One arginine stood out at this site. It sat on a strand of the target, a DUF2156 domain-containing protein from Bacteroidota, among aromatic side chains and exposed backbone. Facing it was a 73-residue minibinder. All structures and effects here were computed, and none was confirmed by experiment.

The target: MKNPGSQASKGIAVRIDKLTNSIENVISKEVFATVVTPVTSKSLIRKPDWAFDWQKELRTAGRQVFQLTTEDNPTIIQGLISLEEMQGFLYMHLLESATFNKGKQKLYLGVPGNLVAFACKLAFERGHDGYVAFVSKTALLHHYADTLGATPIGGQRMAIEYPAARKLAARYFNDFPFPS

The starting binder: MLKIKKYRFRNEEGDILEIYIVVDENGESKQVFQYLYRNGKRTSRRLDPRRAEALLNIIKAHGYKLEEEEEIQ

Backbone model:
């Protein structure tokens, strides 16, 4: 029996459903502007709304948790990402869409792509030329290569390198000043 | 003129990752080649040379251990 809150299977497992600078309601087709901000309060992340223990993530040294929200409704977290500053790149530890954004009955498209593009943007801002590394669930290796331009480097190990990171950041953050 | 720096890494799964960095006389990385040996197969890729050191750090962070380092003329 598998524990739902456990990390028994390794790797980022969220499918990229849409690459856009917004999120789109599946029913109405309405598009909502988004913002990504640091999570500073554990009380906004309530169990059982999340499969991963994000409160543990927030207290883990070296890890920063960021939330995606719409501009119109900043109190509802659409998705979460955990990043760690490394020497020359960011490591993406966890990526999770809110429960209502998972599966066939999801409410919004574009959540995980927004968060990964943000990670690349942050890596540019920190002088790392957009480099982001992560471990992928095995079944999704080709998916991330196709959607994110991520490079497999053995087993479940992946990296988003400068050319792919530049495309992602430029697509999501118009007018972003890339370093030369 | 050009030098080739070879790095050979191995992880606990037995994968071998070889990185060749072509550097000019100023030490700038001009080309990066990756050879991955996994499950009896060899695949190759040309990688972005920007920040080649970051690529090596990513490889190490992914649990690869450096076995050999060599400079080739």
């Amino acid at each position: 029996m598998k524990n739902p809150g456990s990390q028994a299977s390794k790797g980022i497992a969220v499918r990229i459903d849409k690459l856009t600078n917004s999120i789109e309601n599946v029913i109405s087709k309405e598009v909502f502007a988004t913002v990504v901000t640091p999570v500073t309060s554990k009380s906004l992340i309530r169990k059982p709304d999340w499969a991963f223990d994000w409160q543990k993530e927030l207290r883990t040294a070296g890890r920063q948790v960021f939330q995606l929200t719409t501009e119109d409704n900043p109190t509802i977290i659409q998705g979460l990402i955990s990043l760690e500053e490394m020497q020359g790149f960011l490591y993406m530890h966890l990526l999770e869409s809110a429960t209502f954004n998972k599966g066939k009955q999801k409410l919004y498209l574009g959540v995980p792509g927004n968060l990964v593009a943000f990670a690349c943007k942050l890596a540019f801002e920190r002088g790392h030329d957009g480099y982001v590394a992560f471990v992928s669930k095995t079944a999704l290796l080709h998916h991330y290569a196709d959607t994110l331009g991520a490079t497999p480097i053995g087993g479940q190990r992946m990296a988003i390198e400068y050319p792919a990171a530049r495309k992602l950041a430029a697509r999501y953050f118009n007018d972003f000043p890339f370093p030369s | 003129m050009l030098k080739i720096k070879k790095y050979r890494f191995r992880n606990e799964e037995g994968d071998i990752l070889e990185i060749y960095i072509v550097v000019d006389e100023n030490g700038e990385s001009k080309q990066v080649f990756q050879y991955l040996y996994r499950n009896g197969k060899r695949t190759s890729r040309r990688l972005d040379p920007r920040r080649a050191e970051a690529l090596l750090n990513i490889i190490k962070a992914h649990g690869y251990k450096l076995e050999e380092e060599e400079e080739i003329q």

That arginine, Arg157, began in salt bridges with the binder's Glu13 and Asp15. Each round mutated the incumbent, the best binder so far. Below, residues numbered above 73 belong to the target and the rest to the binder, unless marked otherwise.

## Round 1

We began with Asp48Phe/Ala54Val. The binder's loop residue Asp48 rested on the target's Pro163, and Ala54, in the helix, on Gly88.

The pair was predicted to boost binding greatly and became the incumbent. Phe48 spread across Glu161, Tyr162 and Pro163, hydrogen bonding to Glu161 through its backbone, while Val54 reached Phe89 as well. Both probably buried more nonpolar surface, though their shares could not be separated.

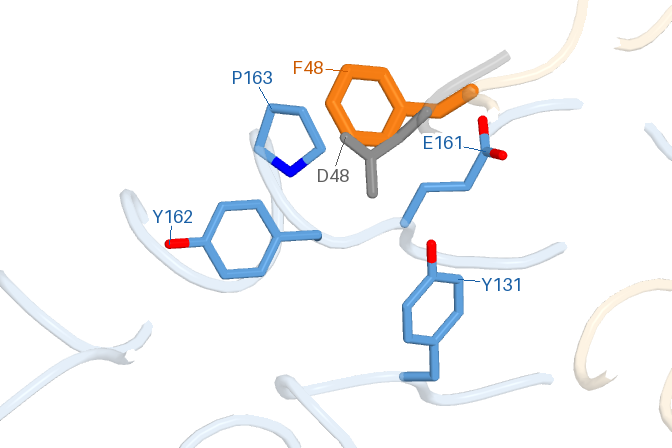
Asp48Phe beside Glu161, Tyr162 and Pro163, with the old side chain gray, the new one orange and target residues blue. Here and below, any dashes link polar atoms that lie close in one sampled model; the discussion ignores those that don't recur across predictions.

## Round 2

Phe48Ala/Val54Ala shortened the side chains lying on the target's Glu161–Pro163 stretch and on Gly88 and Phe89.

The change was computed to be unfavorable. Ala48 lost Tyr162 and the backbone hydrogen bond, and Ala54 touched Tyr131 instead of its former partners. Methyl groups presumably covered too little of these surfaces.

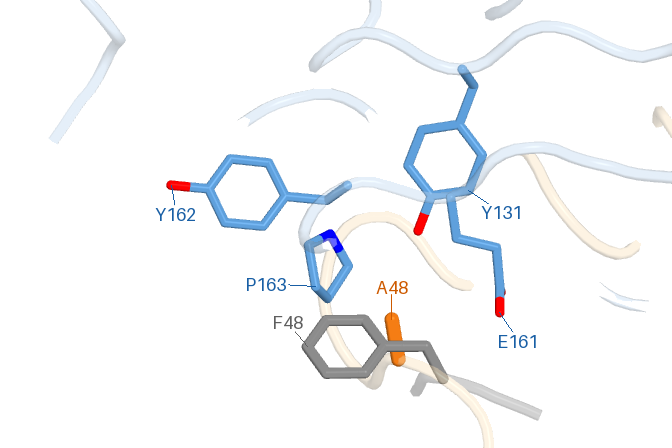
Phe48Ala with the target's Tyr131, Glu161, Tyr162 and Pro163.

## Round 3

Next came Arg45Glu/Arg50Asn. Arg45, on a strand, lay against the target's Thr151 and Pro152. The loop residue Arg50 formed a salt bridge with Asp129, leaned on Tyr162 and made backbone-mediated hydrogen bonds with Tyr131 and Ser180.

This design was predicted to bind more weakly. Glu45 only grazed its neighbors, and Asn50, while still meeting Tyr131 and Tyr162, lost Asp129 and Ser180. The missing charge pair was a plausible cause.

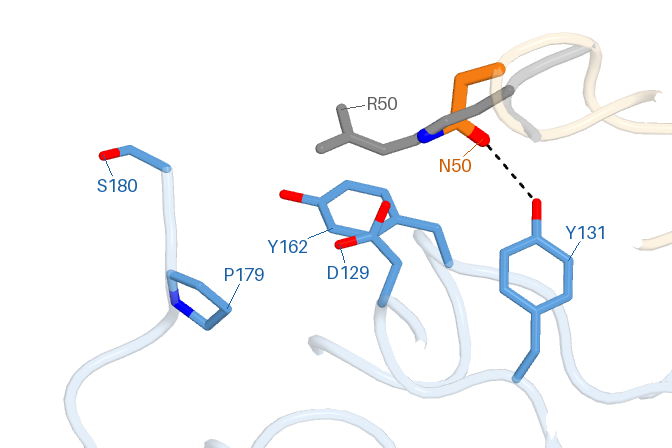
Arg50Asn near the target's Asp129, Tyr131, Tyr162 and Ser180.

## Round 4

Leu17Ile/Ile59Leu exchanged isomers at a strand position touching the target's Gly154 and a helix position touching Ile153.

The swap was predicted to diminish binding. Both contacts survived, although the binder's Gln34 lost its hydrogen bond to the Gly154 backbone. The contacts offered little further explanation.

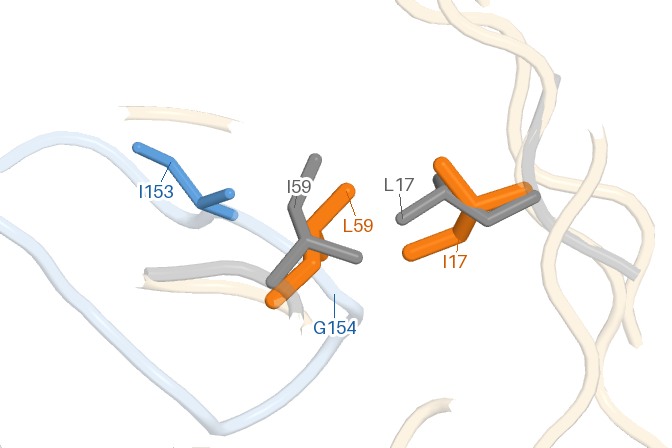
Leu17Ile/Ile59Leu beside the target's Ile153 and Gly154.

## Round 5

In Gln34Glu/Leu47Tyr, the original glutamine reached from a strand to hydrogen bond with the target backbone at Pro152 and Gly154. Leu47, in a loop, brushed Thr151, Pro152, Ile153 and Glu161.

The combination was predicted to be severely damaging, and no reliable bound arrangement emerged. Charged glutamate cannot donate hydrogen bonds as glutamine does, and tyrosine may have been too bulky, but neither idea could be checked.

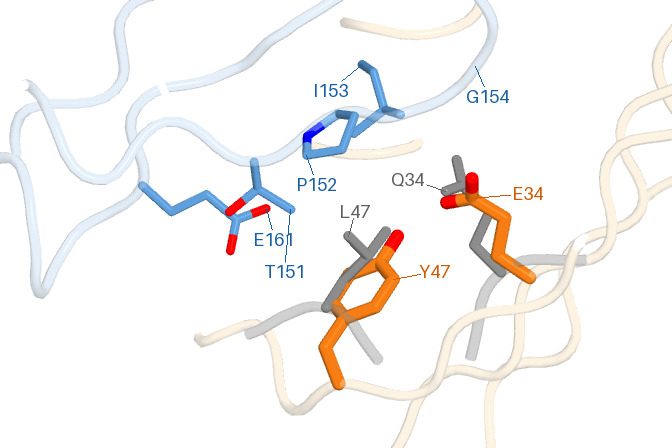
Gln34Glu/Leu47Tyr with the target's Thr151–Gly154 stretch and Glu161.

## Round 6

Arg50Tyr/Tyr64Lys replaced the arginine paired with the target's Asp129 and a loop tyrosine that hydrogen bonded to the Gly154 backbone.

Weaker binding was predicted. Tyr50 kept Tyr131 and Tyr162 but offered Asp129 a neutral hydrogen bond in place of the salt bridge, and Lys64 found no lasting partner. Either loss could have mattered.

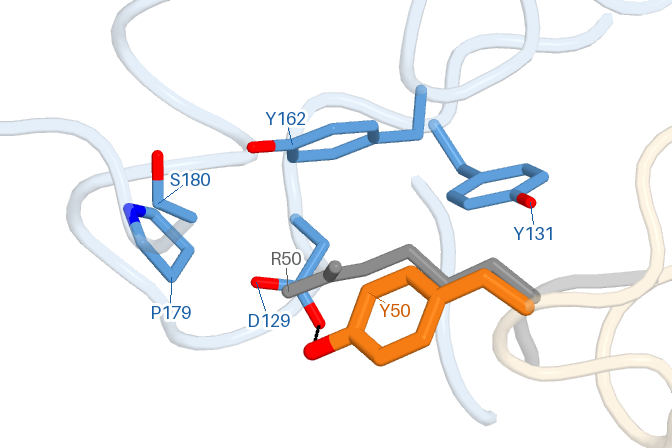
Arg50Tyr among the target's Asp129, Tyr131, Tyr162 and Ser180.

## Round 7

Leu47Met/Arg50Asn combined a change at the lightly engaged Leu47 with another at Arg50, the partner of the target's Asp129.

The result was computed to be strongly unfavorable. Met47 settled on Thr151, Asn50 kept only its backbone bond to Tyr131, and Phe48 lost its bond to Glu161. The drop exceeded that of round 3, which shared Asn50, suggesting that two changes within this loop unsettled it more.

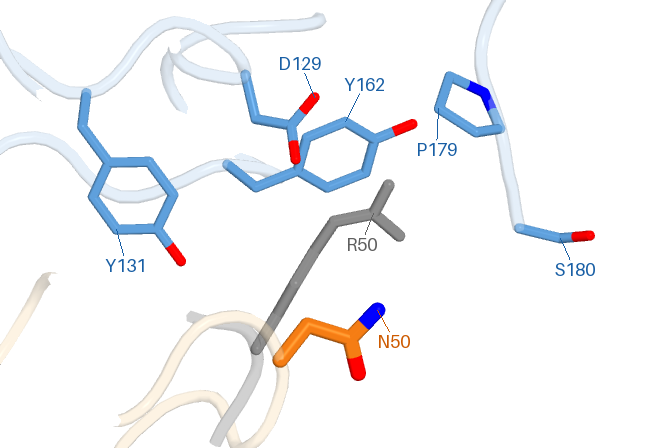
Arg50Asn with the target's Asp129, Tyr131 and Tyr162.

## Round 8

Phe48Met/Val54Ala returned to the ring on the target's Glu161–Pro163 stretch and the valine on Gly88 and Phe89.

Predicted binding diminished. Met48 reached only Pro163, Ala54 shifted to Tyr131, and Gln34 lost both bonds to the target backbone. Salt bridges appeared from Asp15 to Arg157 and Arg45 to Glu161, but apparently could not compensate.

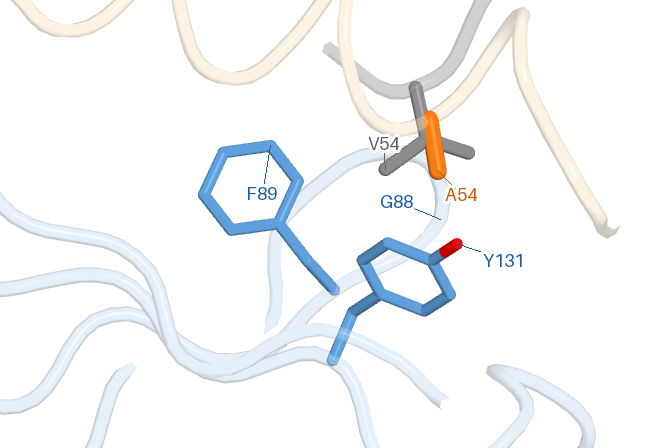
Val54Ala beside the target's Gly88, Phe89 and Tyr131.

## Round 9

Phe48Pro/Arg50Leu altered both loop residues that lay on the target's Tyr162, one also covering Pro163 and the other pairing with Asp129.

This was predicted to be highly damaging, and the binder's placement became uncertain. Proline restricts the backbone and has no amide hydrogen, while leucine cannot form a salt bridge, so both may have undermined the loop's hold.

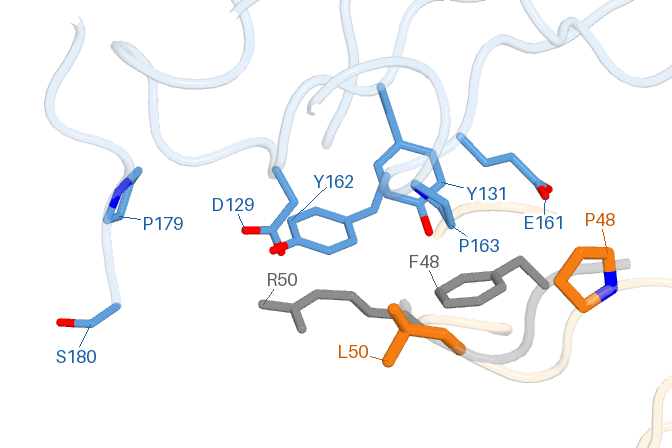
Phe48Pro/Arg50Leu near the target's Asp129, Glu161, Tyr162 and Pro163.

## Round 10

With Phe48Leu/Ala61Gln, the ring over the target's Glu161–Pro163 changed along with a helix alanine tucked against Phe89 and Tyr91.

The variant was predicted to bind less tightly. Leu48 lost Tyr162 and the backbone bond to Glu161, while Gln61 traded Tyr91 for Met86. Leucine perhaps lacked the ring's reach, and polar glutamine may have suited the aromatic patch poorly.

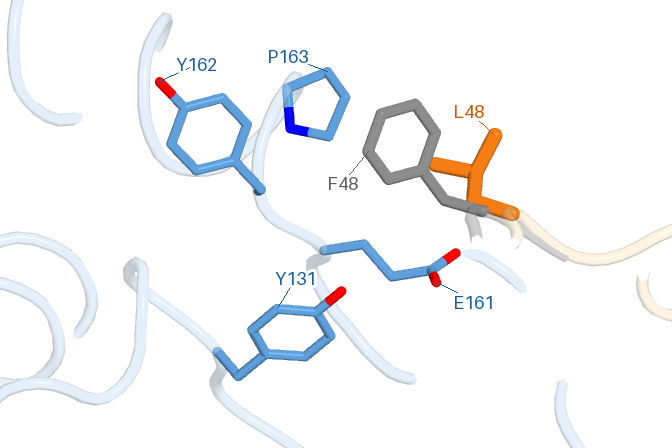
Phe48Leu with the target's Glu161, Tyr162 and Pro163.

## Round 11

Phe48Leu/Arg50Leu placed leucines where the loop had covered the target's Pro163 and paired with Asp129.

A large loss of binding was predicted. Leu48 again missed Tyr162. Leu50 touched Tyr162 and Pro163 but gave up Asp129 and Ser180. The steeper fall than in round 10, which shared Leu48, suggested that nonpolar contact was a poor substitute for arginine's polar bonds.

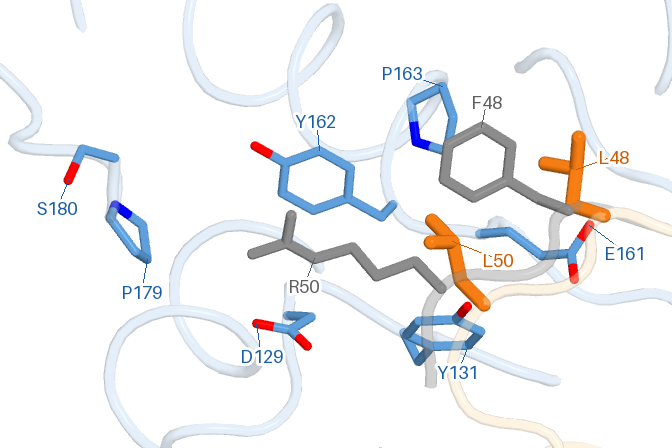
Phe48Leu/Arg50Leu near the target's Asp129, Tyr162, Pro163 and Ser180.

## Round 12

Val54Gly/Ile59Val trimmed two helix residues, the first resting on the target's Gly88 and Phe89 and the second on Ile153.

The pair was computed to be very unfavorable, leaving no trustworthy model of the complex. Both mutations removed nonpolar surface, and glycine may also have loosened the helix.

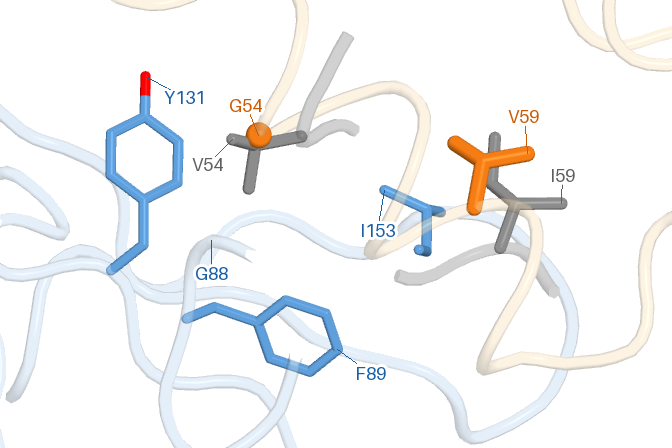
Val54Gly/Ile59Val with the target's Gly88, Phe89 and Ile153.

## Round 13

Leu17Lys/Val54Ile introduced a charge where leucine met the target's Gly154, and an extra carbon where valine met Gly88 and Phe89.

Far weaker binding was predicted, with no dependable docking position. Lysine may have been costly to bury, or isoleucine may have crowded the target backbone. The two possibilities could not be distinguished.

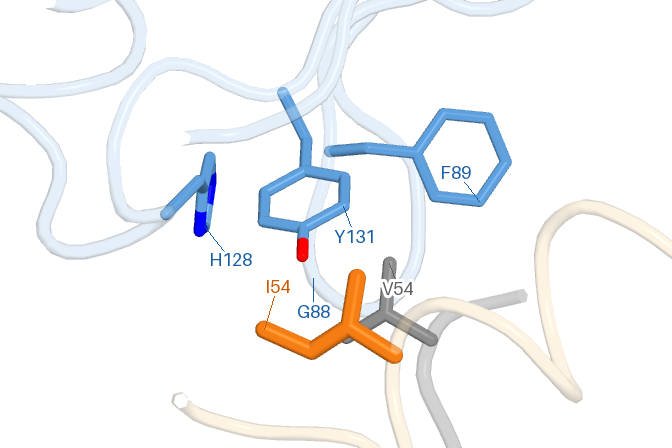
Val54Ile beside the target's Gly88, Phe89, His128 and Tyr131.

## Round 14

Arg45Leu/Asn57Leu replaced the arginine lying on the target's Thr151 and Pro152 and a helix asparagine hydrogen bonded to the Gln87 backbone.

These mutations were predicted to be damaging. Both leucines kept the same neighbors, but the bond to Gln87 vanished, as did those from the binder's Gln34. Lost backbone recognition was a possible reason.

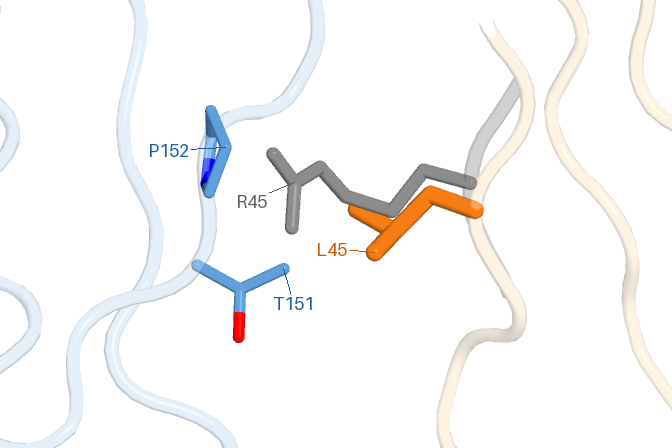
Arg45Leu against the target's Thr151 and Pro152.

## Round 15

In Arg45Ser/His62Phe, the arginine again came from beside the target's Thr151 and Pro152. His62, on the helix, touched Tyr91, Phe134 and Arg157, with a hydrogen bond to Tyr91 and a backbone one to Arg157.

This design was predicted to bind more tightly and became the incumbent. Phe62 gave up those hydrogen bonds but added Ala133 and Val135 to its neighbors. Ser45 made no persistent contact, while Leu47 settled onto Thr151 and Ile153. A nonpolar ring plausibly suited this largely hydrophobic patch, though serine may have contributed indirectly.

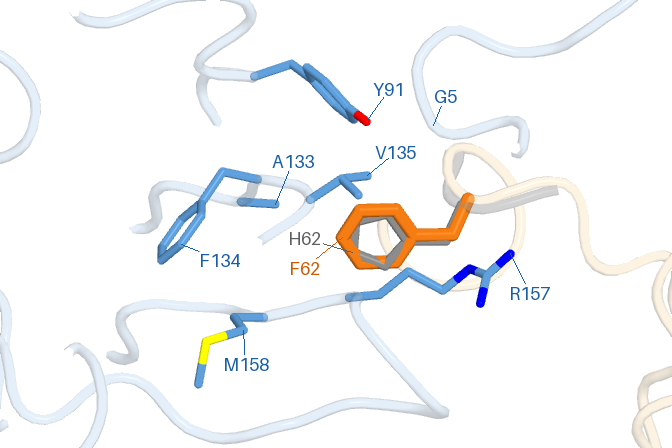
His62Phe among the target's Tyr91, Ala133, Phe134, Val135 and Arg157.

## Round 16

Phe48Asp/Arg50Lys restored the starting aspartate in place of the ring on the target's Glu161–Pro163, and put lysine where arginine paired with Asp129.

Against the new incumbent, it was computed to be unfavorable. Asp48 hydrogen bonded to Tyr131 but lost Tyr162. Lys50 touched Asp129 without a salt bridge and lost the bonds to Tyr131 and Ser180, hinting that positive charge alone could not replace arginine's geometry.

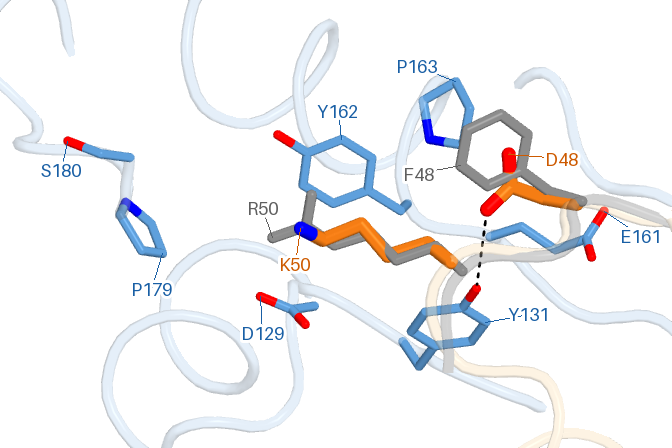
Phe48Asp/Arg50Lys near the target's Asp129, Tyr131, Glu161 and Tyr162.

## The design and its site

The best design came from round 15 and carried Arg45Ser/Asp48Phe/Ala54Val/His62Phe. It was predicted to bind far more tightly than the start, with a confidently modelled interface.

Its sequence: MLKIKKYRFRNEEGDILEIYIVVDENGESKQVFQYLYRNGKRTSSRLFPRRAEVLLNIIKAFGYKLEEEEEIQ

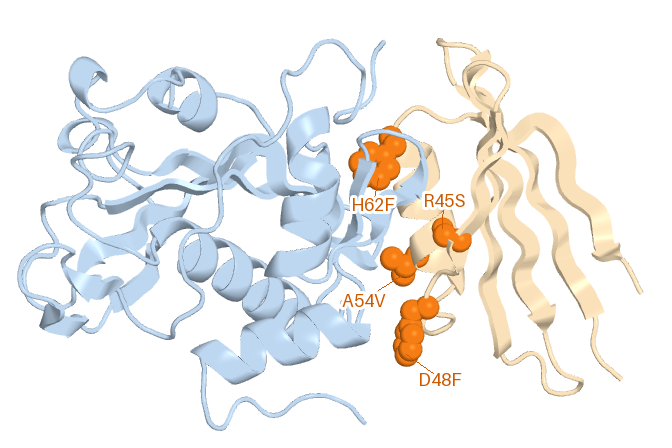
The whole final complex, with the target pale blue, the binder pale orange and side chains that differ from the start as orange spheres.

Because mutations came in pairs, individual preferences remained inferences. In the binder's loop, the predictions favored phenylalanine at 48 over the target's Glu161–Pro163, with Leu47 alongside and arginines at 50 and 51 pairing with Asp129. Along the helix they favored nonpolar side chains: valine at 54 against Gly88 and Phe89, isoleucines at 58 and 59, alanine at 61, and phenylalanine at 62 against Tyr91 and Ala133–Val135. The amides of Gln34 and Asn57 bonded to exposed target backbone. Position 45 needed no direct contact, and Arg157 ended up against a ring, without its original salt bridges.

The predictions argued against replacing Phe48 or Arg50, making Val54 smaller or larger, placing charges at 17 or 34, and giving up the amides that met the target's backbone.